Q: An arginine sits on a loop of bacterial serine acetyltransferase, an enzyme of cysteine biosynthesis, within the site this antibody Fv is designed to cover. How does the starting design meet it and the surface around it?

The target sequence is: MLKHLGRDLRNKAKWCYGDDHWPNLIKTLLTDGTAAMILYRAMQQSRAWRLTPLEMIFNKLNVMIGQCIIGRGAEFGPGLVFIHSQGIVINGATRGGQDIHIEHQVTIGAEKRRSPVLGNGVFLGAGCKVLGAVTIGDHARIGANAVVLHDVPAYATAVGIPARVVRQRSAEEADAEWADL

The starting heavy and light chains are: VH: DVQLQESGPSLVKPSQTLSLTCSVTGDSISSGPWSWIRKFPGNRLEYMGYVFHDDNTYYNPSLKSRISITRDTSKNQYYLDLNSVTTEDTATYYCANLFRDYWGQGTLVTVSA VL: DIVLTQSPATLSVTPGNSVSLSCRASQSIEYNLHWYQQKSHESPRLLIKYAEDRVSGIPSRFRGRGRGTRFRLSINSVETEDFGMYFCQQLSFNLTTFGGGTKLEIK

The two are predicted to dock like this:
Amino acid sequence: MLKHLGRDLRNKAKWCYGDDHWPNLIKTLLTDGTAAMILYRAMQQSRAWRLTPLEMIFNKLNVMIGQCIIGRGAEFGPGLVFIHSQGIVINGATRGGQDIHIEHQVTIGAEKRRSPVLGNGVFLGAGCKVLGAVTIGDHARIGANAVVLHDVPAYATAVGIPARVVRQRSAEEADAEWADL
Amino acid sequence: DVQLQESGPSLVKPSQTLSLTCSVTGDSISSGPWSWIRKFPGNRLEYMGYVFHDDNTYYNPSLKSRISITRDTSKNQYYLDLNSVTTEDTATYYCANLFRDYWGQGTLVTVSA
Amino acid sequence: DIVLTQSPATLSVTPGNSVSLSCRASQSIEYNLHWYQQKSHESPRLLIKYAEDRVSGIPSRFRGRGRGTRFRLSINSVETEDFGMYFCQQLSFNLTTFGGGTKLEIK
């Protein structure tokens, strides 16, 4: 939904430049990956209005401009950030909460017609694969190039192929890591 | 196409253990979380807790000493055990997966002598 | 602990009129507030996700607004099928809570 784009941009400004004051919001509009975020929300809004040709146009533009493939049915709450957009592939049955951050070359894929569900504040590291009917808990971090085939608990860090939990954080620790990122 | 069905006794005596089963069809319970929620006669909803990956659980602190939620992935079922019930535990009990918006039909359990 | 306080507890309305239901969170939950409808002898039905996102298939007369600690559900031109209980909810892997509910009844 376009109404979420403001929080999306503010979250990216905080991630990239430290705060979301208006000079950094302008920098964010010029930062790579932002076009993909805008095109995704435009596509999502067109879908909500049932304007299928416009929905398809924004989706196609995102392939060309964002260099990402985001299934038209994918739903993410406010505050979605593509840190980099190149090589992101997201299945259209994906459901995600608020404040999700996605690095480049992340795959969120279905398996046997089941797609992942992501909680709030999830971080997906570059090149990771999240596949099938898995649930990623709130504030979980998925390490670069990890292959996630099983659920990841809230506040956990999972790495490796196949991914396994290597750290379980408290809510306070997760909030501190968010501020550093 | 996903269905959750609660089963168990409709009447339990005080001080006994309330035990309910949720049978899930159309999806695997190996991916969670799978929750129990109850609705009291005054129409108040209470989140009781969930069971999750590797049998990790979360329980509402108000129930922590009395509640146990377990699962059997081979039967595609998960369970609620609530110990030492009183008449205040009379409610309609629902199984649910709130992250995928799955709800059972609910089952009324009355606790009375 | 996040406490959700709904008001009013009961709201009487003549069909065709519009109403607004309130939910207040004890601390900021940003947009993590969801609205359910529950009619007698039915399971809760999700209406609105993330404060403002209407679920597919929900009539456009239902509108959610809010951010932070104050949230409202509006129903324009209430229909006879809309009477029942309404709950706000915040969804979390650790702390999921429901509001006390608002009963919408015919005046």
């Amino acid at each position: 939904m376009l109404k979420h784009l403001g929080r999306d941009l503010r979250n990216k400004a905080k991630w990239c430049y430290g705060d979301d004051h208006w000079p950094n919001l302008i920098k964010t509009l010029l930062t790579d990956g932002t076009a993909a975020m805008i095109l995704y929300r435009a596509m999502q809004q067109s879908r909500a209005w049932r304007l299928t040709p416009l929905e398809m146009i924004f989706n196609k533009l995102n392939v060309m401009i964002g260099q990402c493939i985001i299934g038209r049915g994918a739903e993410f709450g406010p505050g979605l950030v593509f840190i980099h957009s190149q090589g992101i592939v997201i299945n259209g049955a994906t459901r995600g909460g608020q404040d999700i951050h996605i690095e480049h070359q992340v795959t969120i894929g279905a398996e046997k017609r089941r797609s992942p569900v992501l909680g709030n504040g999830v971080f997906l590291g570059a090149g990771c694969k999240v596949l099938g009917a898995v649930t990623i808990g709130d504030h979980a971090r998925i390490g670069a190039n990890a292959v996630v085939l099983h659920d990841v608990p809230a506040y956990a860090t999972a790495v490796g192929i196949p991914a396994r939990v290597v750290r379980q954080r408290s809510a306070e620790e997760a909030d501190a890591e968010w501020a550093d990122l | 196409d996903v269905q959750l069905q609660e089963s168990g006794p409709s009447l339990v005596k005080p001080s006994q253990t309330l035990s309910l089963t949720c049978s899930v069809t159309g999806d695997s319970i190996s991916s969670g979380p799978w929750s129990w929620i109850r609705k009291f006669p005054g129409n108040r909803l209470e989140y009781m807790g969930y069971v999750f990956h590797d049998d990790n659980t979360y329980y509402n602190p108000s129930l922590k000493s009395r509640i146990s939620i377990t699962r059997d992935t081979s039967k595609n079922q998960y369970y609620l055990d609530l110990n030492s019930v009183t008449t205040e535990d009379t409610a309609t009990y629902y199984c649910a997966n709130l992250f995928r918006d799955y709800w059972g039909q609910g089952t009324l359990v009355t606790v009375s002598a | 602990d996040i406490v959700l306080t709904q008001s009013p507890a009961t709201l009487s309305v003549t069909p065709g009129n519009s109403v607004s239901l309130s939910c207040r969170a004890s601390q900021s939950i940003e947009y993590n507030l969801h609205w359910y409808q529950q009619k007698s002898h039915e399971s809760p039905r999700l209406l609105i996700k993330y404060a403002e996102d209407r679920v597919s298939g929900i009539p456009s007369r239902f509108r959610g607004r809010g951010r932070g600690t104050r949230f409202r559900l509006s129903i324009n031109s209430v229909e006879t099928e809309d009477f029942g209980m309404y709950f706000c909810q915040q969804l979390s892997f650790n702390l999921t809570t429901f509001g006390g509910g608002t009963k919408l009844e015919i005046k």

A: All the structures here are predictions, and each outcome is computed from the modelled interface rather than measured. Numbering runs sequentially along each chain, with no antibody scheme applied.

That arginine is target Arg114, and it forms a salt bridge with heavy Asp27. Elsewhere the heavy chain covers target Val117 and the loop from His150 to Pro153. The light chain sets acidic residues against target Lys3 and Arg7, tyrosines against target Pro78, and a phenylalanine against target Gly137 and Asp138.

Q: What happens with heavy Ser31Gly?

A: This CDR-H1 serine hydrogen-bonds to target Asp151 and to the backbone of target Ala133. With glycine, predicted affinity is far lower, so the starting design remains the template on which mutations are made. The variant cannot be placed reliably on the target. Glycine has no hydroxyl for those bonds and may also loosen the loop, either of which could explain the loss.

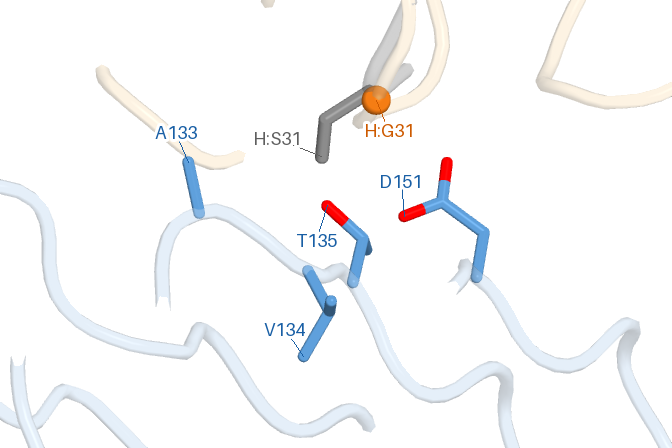
Heavy Ser31Gly is laid onto the template's pose, with the old side chain in gray, the new residue in orange, and target Ala133, Val134, Thr135 and Asp151 in blue. Each close-up shows one of several predicted models, with close polar atoms joined by dashes; the discussion ignores those that don't recur across predictions.

Q: And heavy Asn56Gln?

A: The asparagine, in CDR-H2, only grazes target Pro153. The mutation is favored by the calculation, and this design becomes the template. Glutamine carries the same amide on a longer arm, yet its contact with the proline is just as faint. A few interactions elsewhere even drop out, including the packing of heavy Asp27 against target Arg114, so the contacts do not explain the gain.

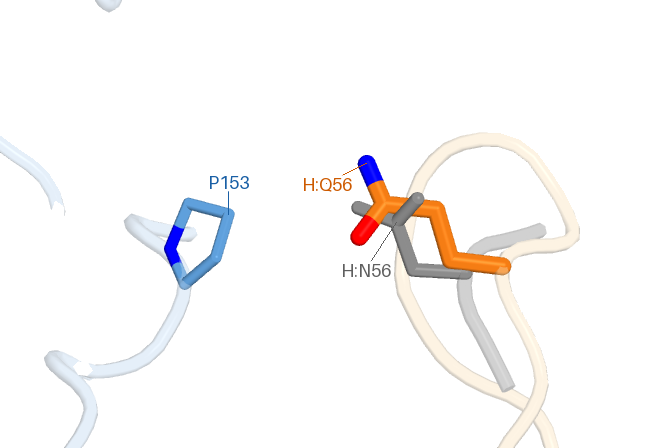
Heavy Asn56Gln is shown beside target Pro153.

Q: What does light Tyr31Leu do?

A: In the template, this CDR-L1 tyrosine lies against target Arg7 and Pro78 and makes a backbone hydrogen bond to target Gln98. Predicted affinity is lower with leucine, and tyrosine stays. Of those partners, leucine retains only the proline. Contacts gained nearby, such as light Glu30 resting against target Arg7, do not make up the difference. A broad, flat ring probably spans the arginine and proline in a way that a shorter aliphatic group cannot.

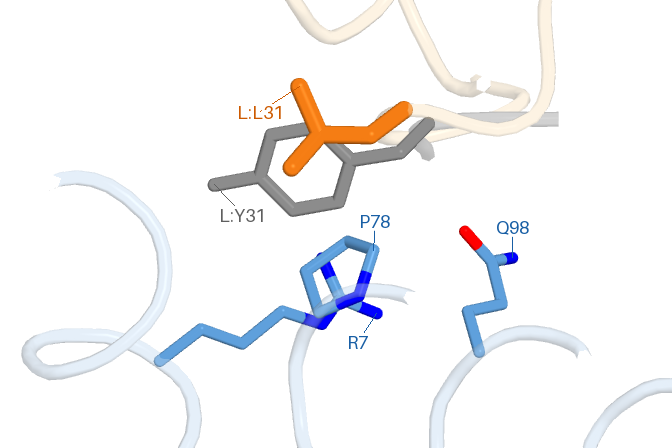
Light Tyr31Leu appears with target Arg7, Pro78 and Gln98.

Q: How about heavy Tyr58Asn?

A: That CDR-H2 tyrosine has no lasting contact with the target. The design has higher predicted affinity and takes over as the template. Asparagine makes no steady contact either, but heavy Tyr102 gains a hydrogen bond to target Arg114, and light Phe93 recovers a backbone hydrogen bond to target Asp138. The benefit is presumably indirect, perhaps a small shift in how the Fv settles.

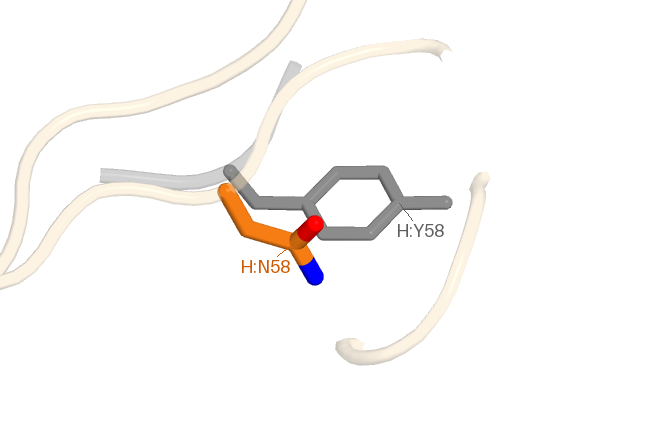
Heavy Tyr58Asn is shown with no target residue near enough to draw.

Q: What comes of heavy Phe99Tyr?

A: The phenylalanine, in CDR-H3, just brushes target Val117. The calculation favors tyrosine, which is carried forward. Its ring now packs against the valine, and fuller cover of that nonpolar side chain is a plausible reason for the gain. This comes despite the loss of the new bond from heavy Tyr102 and of a backbone bond from light Asn32 to target Gln98. Light Arg67 also ends up near the like charge of target Arg7.

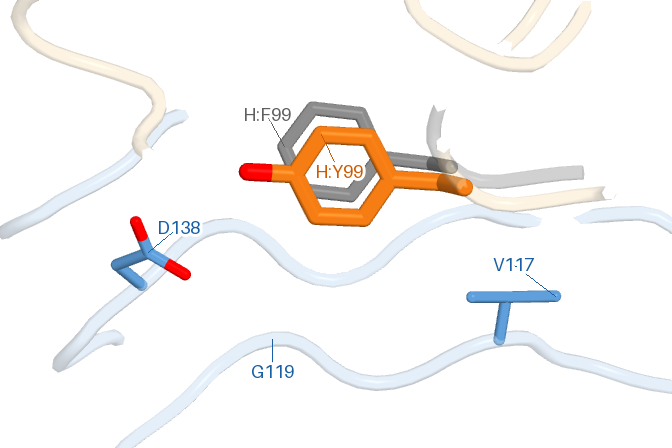
Heavy Phe99Tyr is drawn with target Val117, Gly119 and Asp138.

Q: What if heavy Asp54Gln and light Ile29Leu are made together?

A: Heavy Asp54, in CDR-H2, has no consistent partner on the target, while light Ile29, in CDR-L1, skims target Gln98. Predicted affinity is higher for the pair, and both mutations enter the template. Heavy Gln54 remains unengaged, but light Leu29 and light Asn32 now each make a backbone hydrogen bond to target Gln98. Light Glu52 stops packing against target Lys3. A better seated CDR-L1 may be responsible, though removing the heavy-chain charge could also matter, and neither mutation can be credited alone.

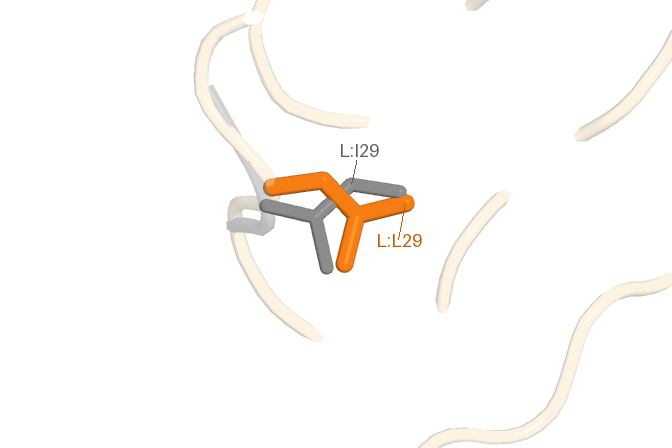
Light Ile29Leu is shown without target residues, none being close enough to draw.

Q: How does light Tyr50Asp fare?

A: This CDR-L2 tyrosine rests on target Pro78, Gly97 and Gln98 and hydrogen-bonds to target Asn120. Aspartate is strongly disfavored by the calculation and is not kept. Only the contact with the proline survives. Aspartate is probably too short to cover the patch or reach the asparagine, and it puts a charge where a ring seems better suited.

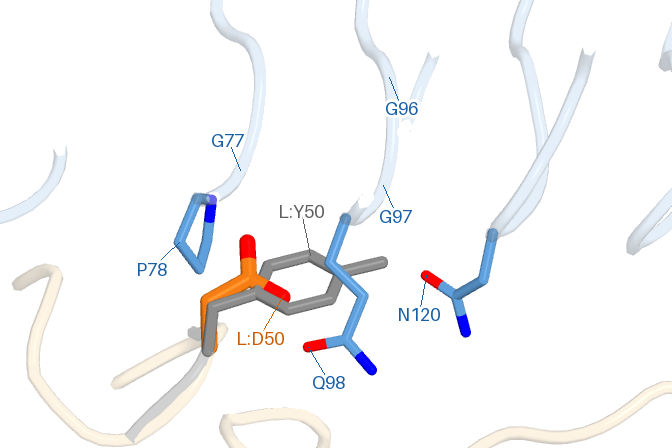
Light Tyr50Asp is seen among target Pro78, Gly97, Gln98 and Asn120.

Q: And heavy Phe52Ile?

A: The CDR-H2 phenylalanine packs against target Thr135, Asp151, Val152 and Pro153. Predicted affinity is much lower with isoleucine, so the template stands. The new side chain makes only glancing contact with target Asp151 and Pro153, and heavy Ser31 loses its bond to that aspartate. Heavy Tyr99 and light Phe93 pick up contact with target Thr135 without rescuing the design. Hydrophobicity alone appears insufficient here, and the ring's reach and shape probably count.

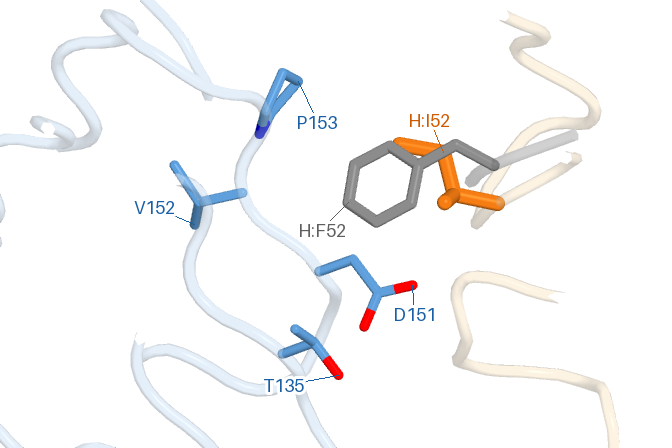
Heavy Phe52Ile is shown with target Thr135, Asp151, Val152 and Pro153.

Q: What about light Arg54Leu?

A: This CDR-L2 arginine does not steadily touch the target. Predicted affinity is about the same, and the template keeps arginine. Leucine finds no partner either, and although heavy Arg100 loses a hydrogen bond to the backbone of target Val134, there is no clear cost. The position seems to contribute little to the interface.

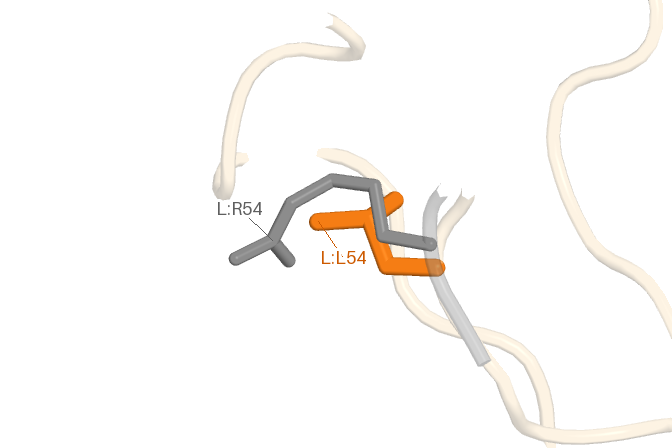
Light Arg54Leu appears with no target residue within drawing distance.

Q: What is the effect of heavy Pro33Ala?

A: The proline, in CDR-H1, sits against target Thr135. Alanine is neither favored nor disfavored by the calculation, so proline stays. The smaller residue loses that contact, and the hydrogen bonds from heavy Ser31 to target Asp151 and from heavy Arg100 to target Val134 go too. Light Phe93 now touches the threonine, which may partly compensate.

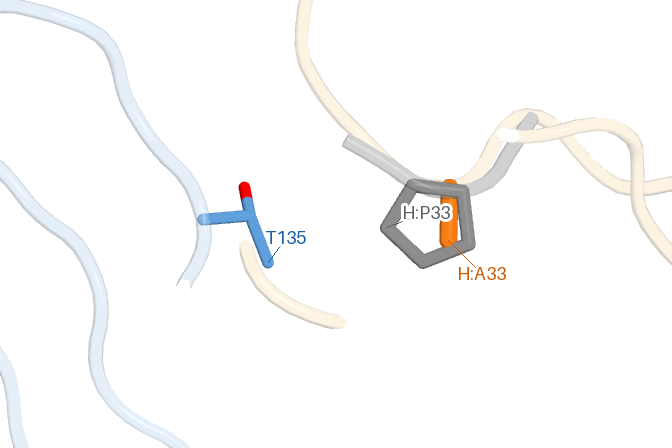
Heavy Pro33Ala is drawn next to target Thr135.

Q: And heavy His53Tyr combined with light Arg54Leu?

A: The CDR-H2 histidine lies against target His150 and Asp151, while the light arginine again has no stable contact. Predicted affinity is essentially unchanged, and neither mutation is adopted. Tyrosine covers the same target residues, and leucine remains unengaged. Since the light mutation is neutral alone, the simplest reading is that either ring serves at heavy position 53.

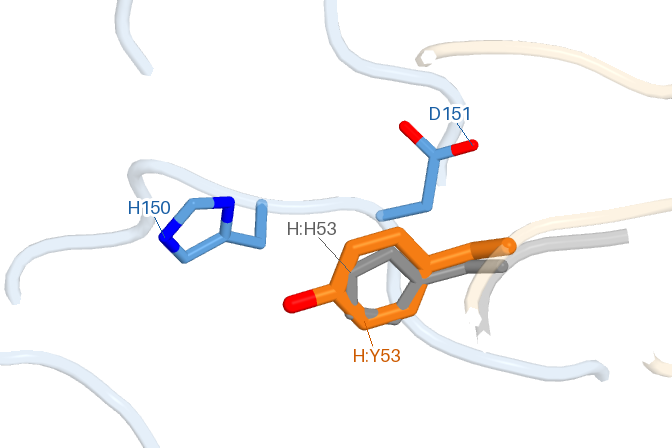
Heavy His53Tyr is shown beside target His150 and Asp151.

Q: What happens with light Tyr31Ile?

A: This is the tyrosine that spans target Arg7 and Pro78, with a backbone bond to target Gln98. The calculation heavily disfavors isoleucine, and the template is retained. No trustworthy arrangement of the complex emerges, so there are no new contacts to describe. Like leucine, isoleucine lacks the ring, and its branching close to the backbone may disturb the loop as well.

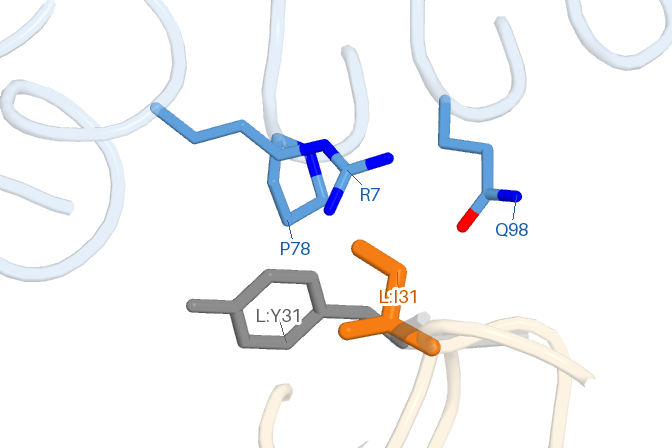
Light Tyr31Ile is pictured with target Arg7, Pro78 and Gln98.

Q: How does light Asn32Glu turn out?

A: The CDR-L1 asparagine makes a backbone hydrogen bond to target Gln98. Glutamate gives far lower predicted affinity and is dropped. It packs against the glutamine, but the bond is gone. Heavy-chain contacts rearrange too: heavy Asp27 stops packing against target Arg114, and heavy His53 shifts from target His150 toward Pro153. A longer, charged side chain may fit poorly enough to move the whole Fv.

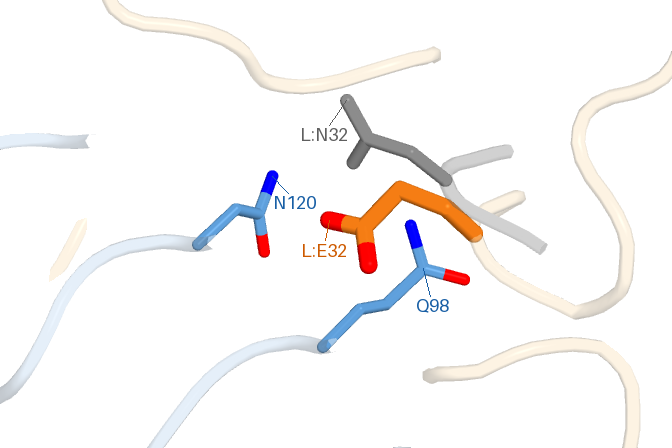
Light Asn32Glu is shown with target Gln98 and Asn120.

Q: What about heavy Arg100Ser together with light Tyr50Met?

A: Heavy Arg100, in CDR-H3, hydrogen-bonds to the backbone of target Ser115 and Val134 and lies along target Val117. Light Tyr50 covers target Pro78, Gly97 and Gln98 and bonds to target Asn120. This design is strongly disfavored by the calculation, leaving the template as it is.

Serine loses the arginine's bonds and scarcely reaches the valine. Methionine keeps target Pro78 and Gly97 but gives up Gln98 and Asn120, and the heavy chain also loses contacts with target Arg114. Both mutations plausibly hurt, but their shares cannot be separated.

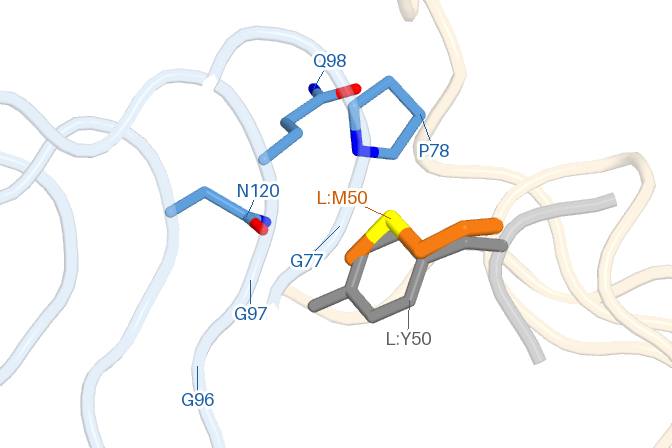
Light Tyr50Met is drawn among target Pro78, Gly97, Gln98 and Asn120.

Q: Which design comes out best overall?

A: The one carrying heavy Asp54Gln, Asn56Gln, Tyr58Asn and Phe99Tyr with light Ile29Leu. Its predicted affinity is far higher than that of the starting design, and its interface is modelled with confidence.

Its chains are: VH: DVQLQESGPSLVKPSQTLSLTCSVTGDSISSGPWSWIRKFPGNRLEYMGYVFHQDQTNYNPSLKSRISITRDTSKNQYYLDLNSVTTEDTATYYCANLYRDYWGQGTLVTVSA VL: DIVLTQSPATLSVTPGNSVSLSCRASQSLEYNLHWYQQKSHESPRLLIKYAEDRVSGIPSRFRGRGRGTRFRLSINSVETEDFGMYFCQQLSFNLTTFGGGTKLEIK

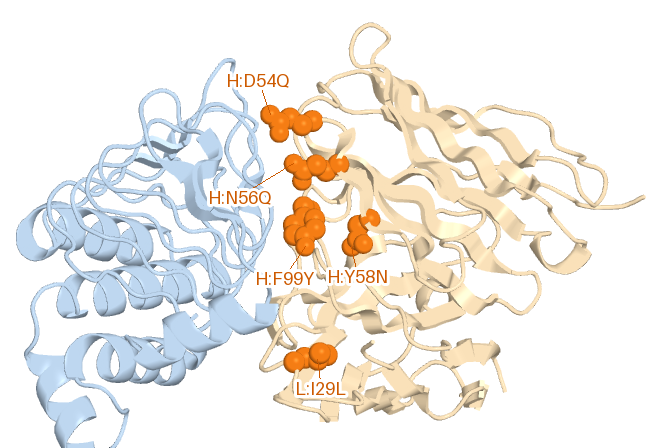
The whole final complex is shown with the target in pale blue, the binder in pale orange, and side chains that differ from the start as orange spheres.

Q: So what does this target want from a binder?

A: The predictions favor aromatic rings over the target's loop prolines: light Tyr31 and Tyr50 on target Pro78, and heavy Phe52 on the stretch ending at target Pro153. At target Val117 they prefer tyrosine to phenylalanine in heavy position 99. Heavy Arg100 beside it offers a long side chain that bonds to the target backbone, though its importance is not tested alone.

Among polar contacts, they favor the small hydroxyl of heavy Ser31 near target Ala133 and Asp151, and a CDR-L1 that makes backbone bonds to target Gln98, with asparagine at light position 32. Heavy positions 33 and 53 and light position 54 tolerate the replacements tried. Heavy Gln56 and Asn58 are preferred with little or no direct contact, so the margins of the interface deserve attention too.

The predictions argue against trading the rings on those prolines for aliphatic or acidic side chains, stripping heavy Ser31 to glycine, or placing glutamate at light position 32.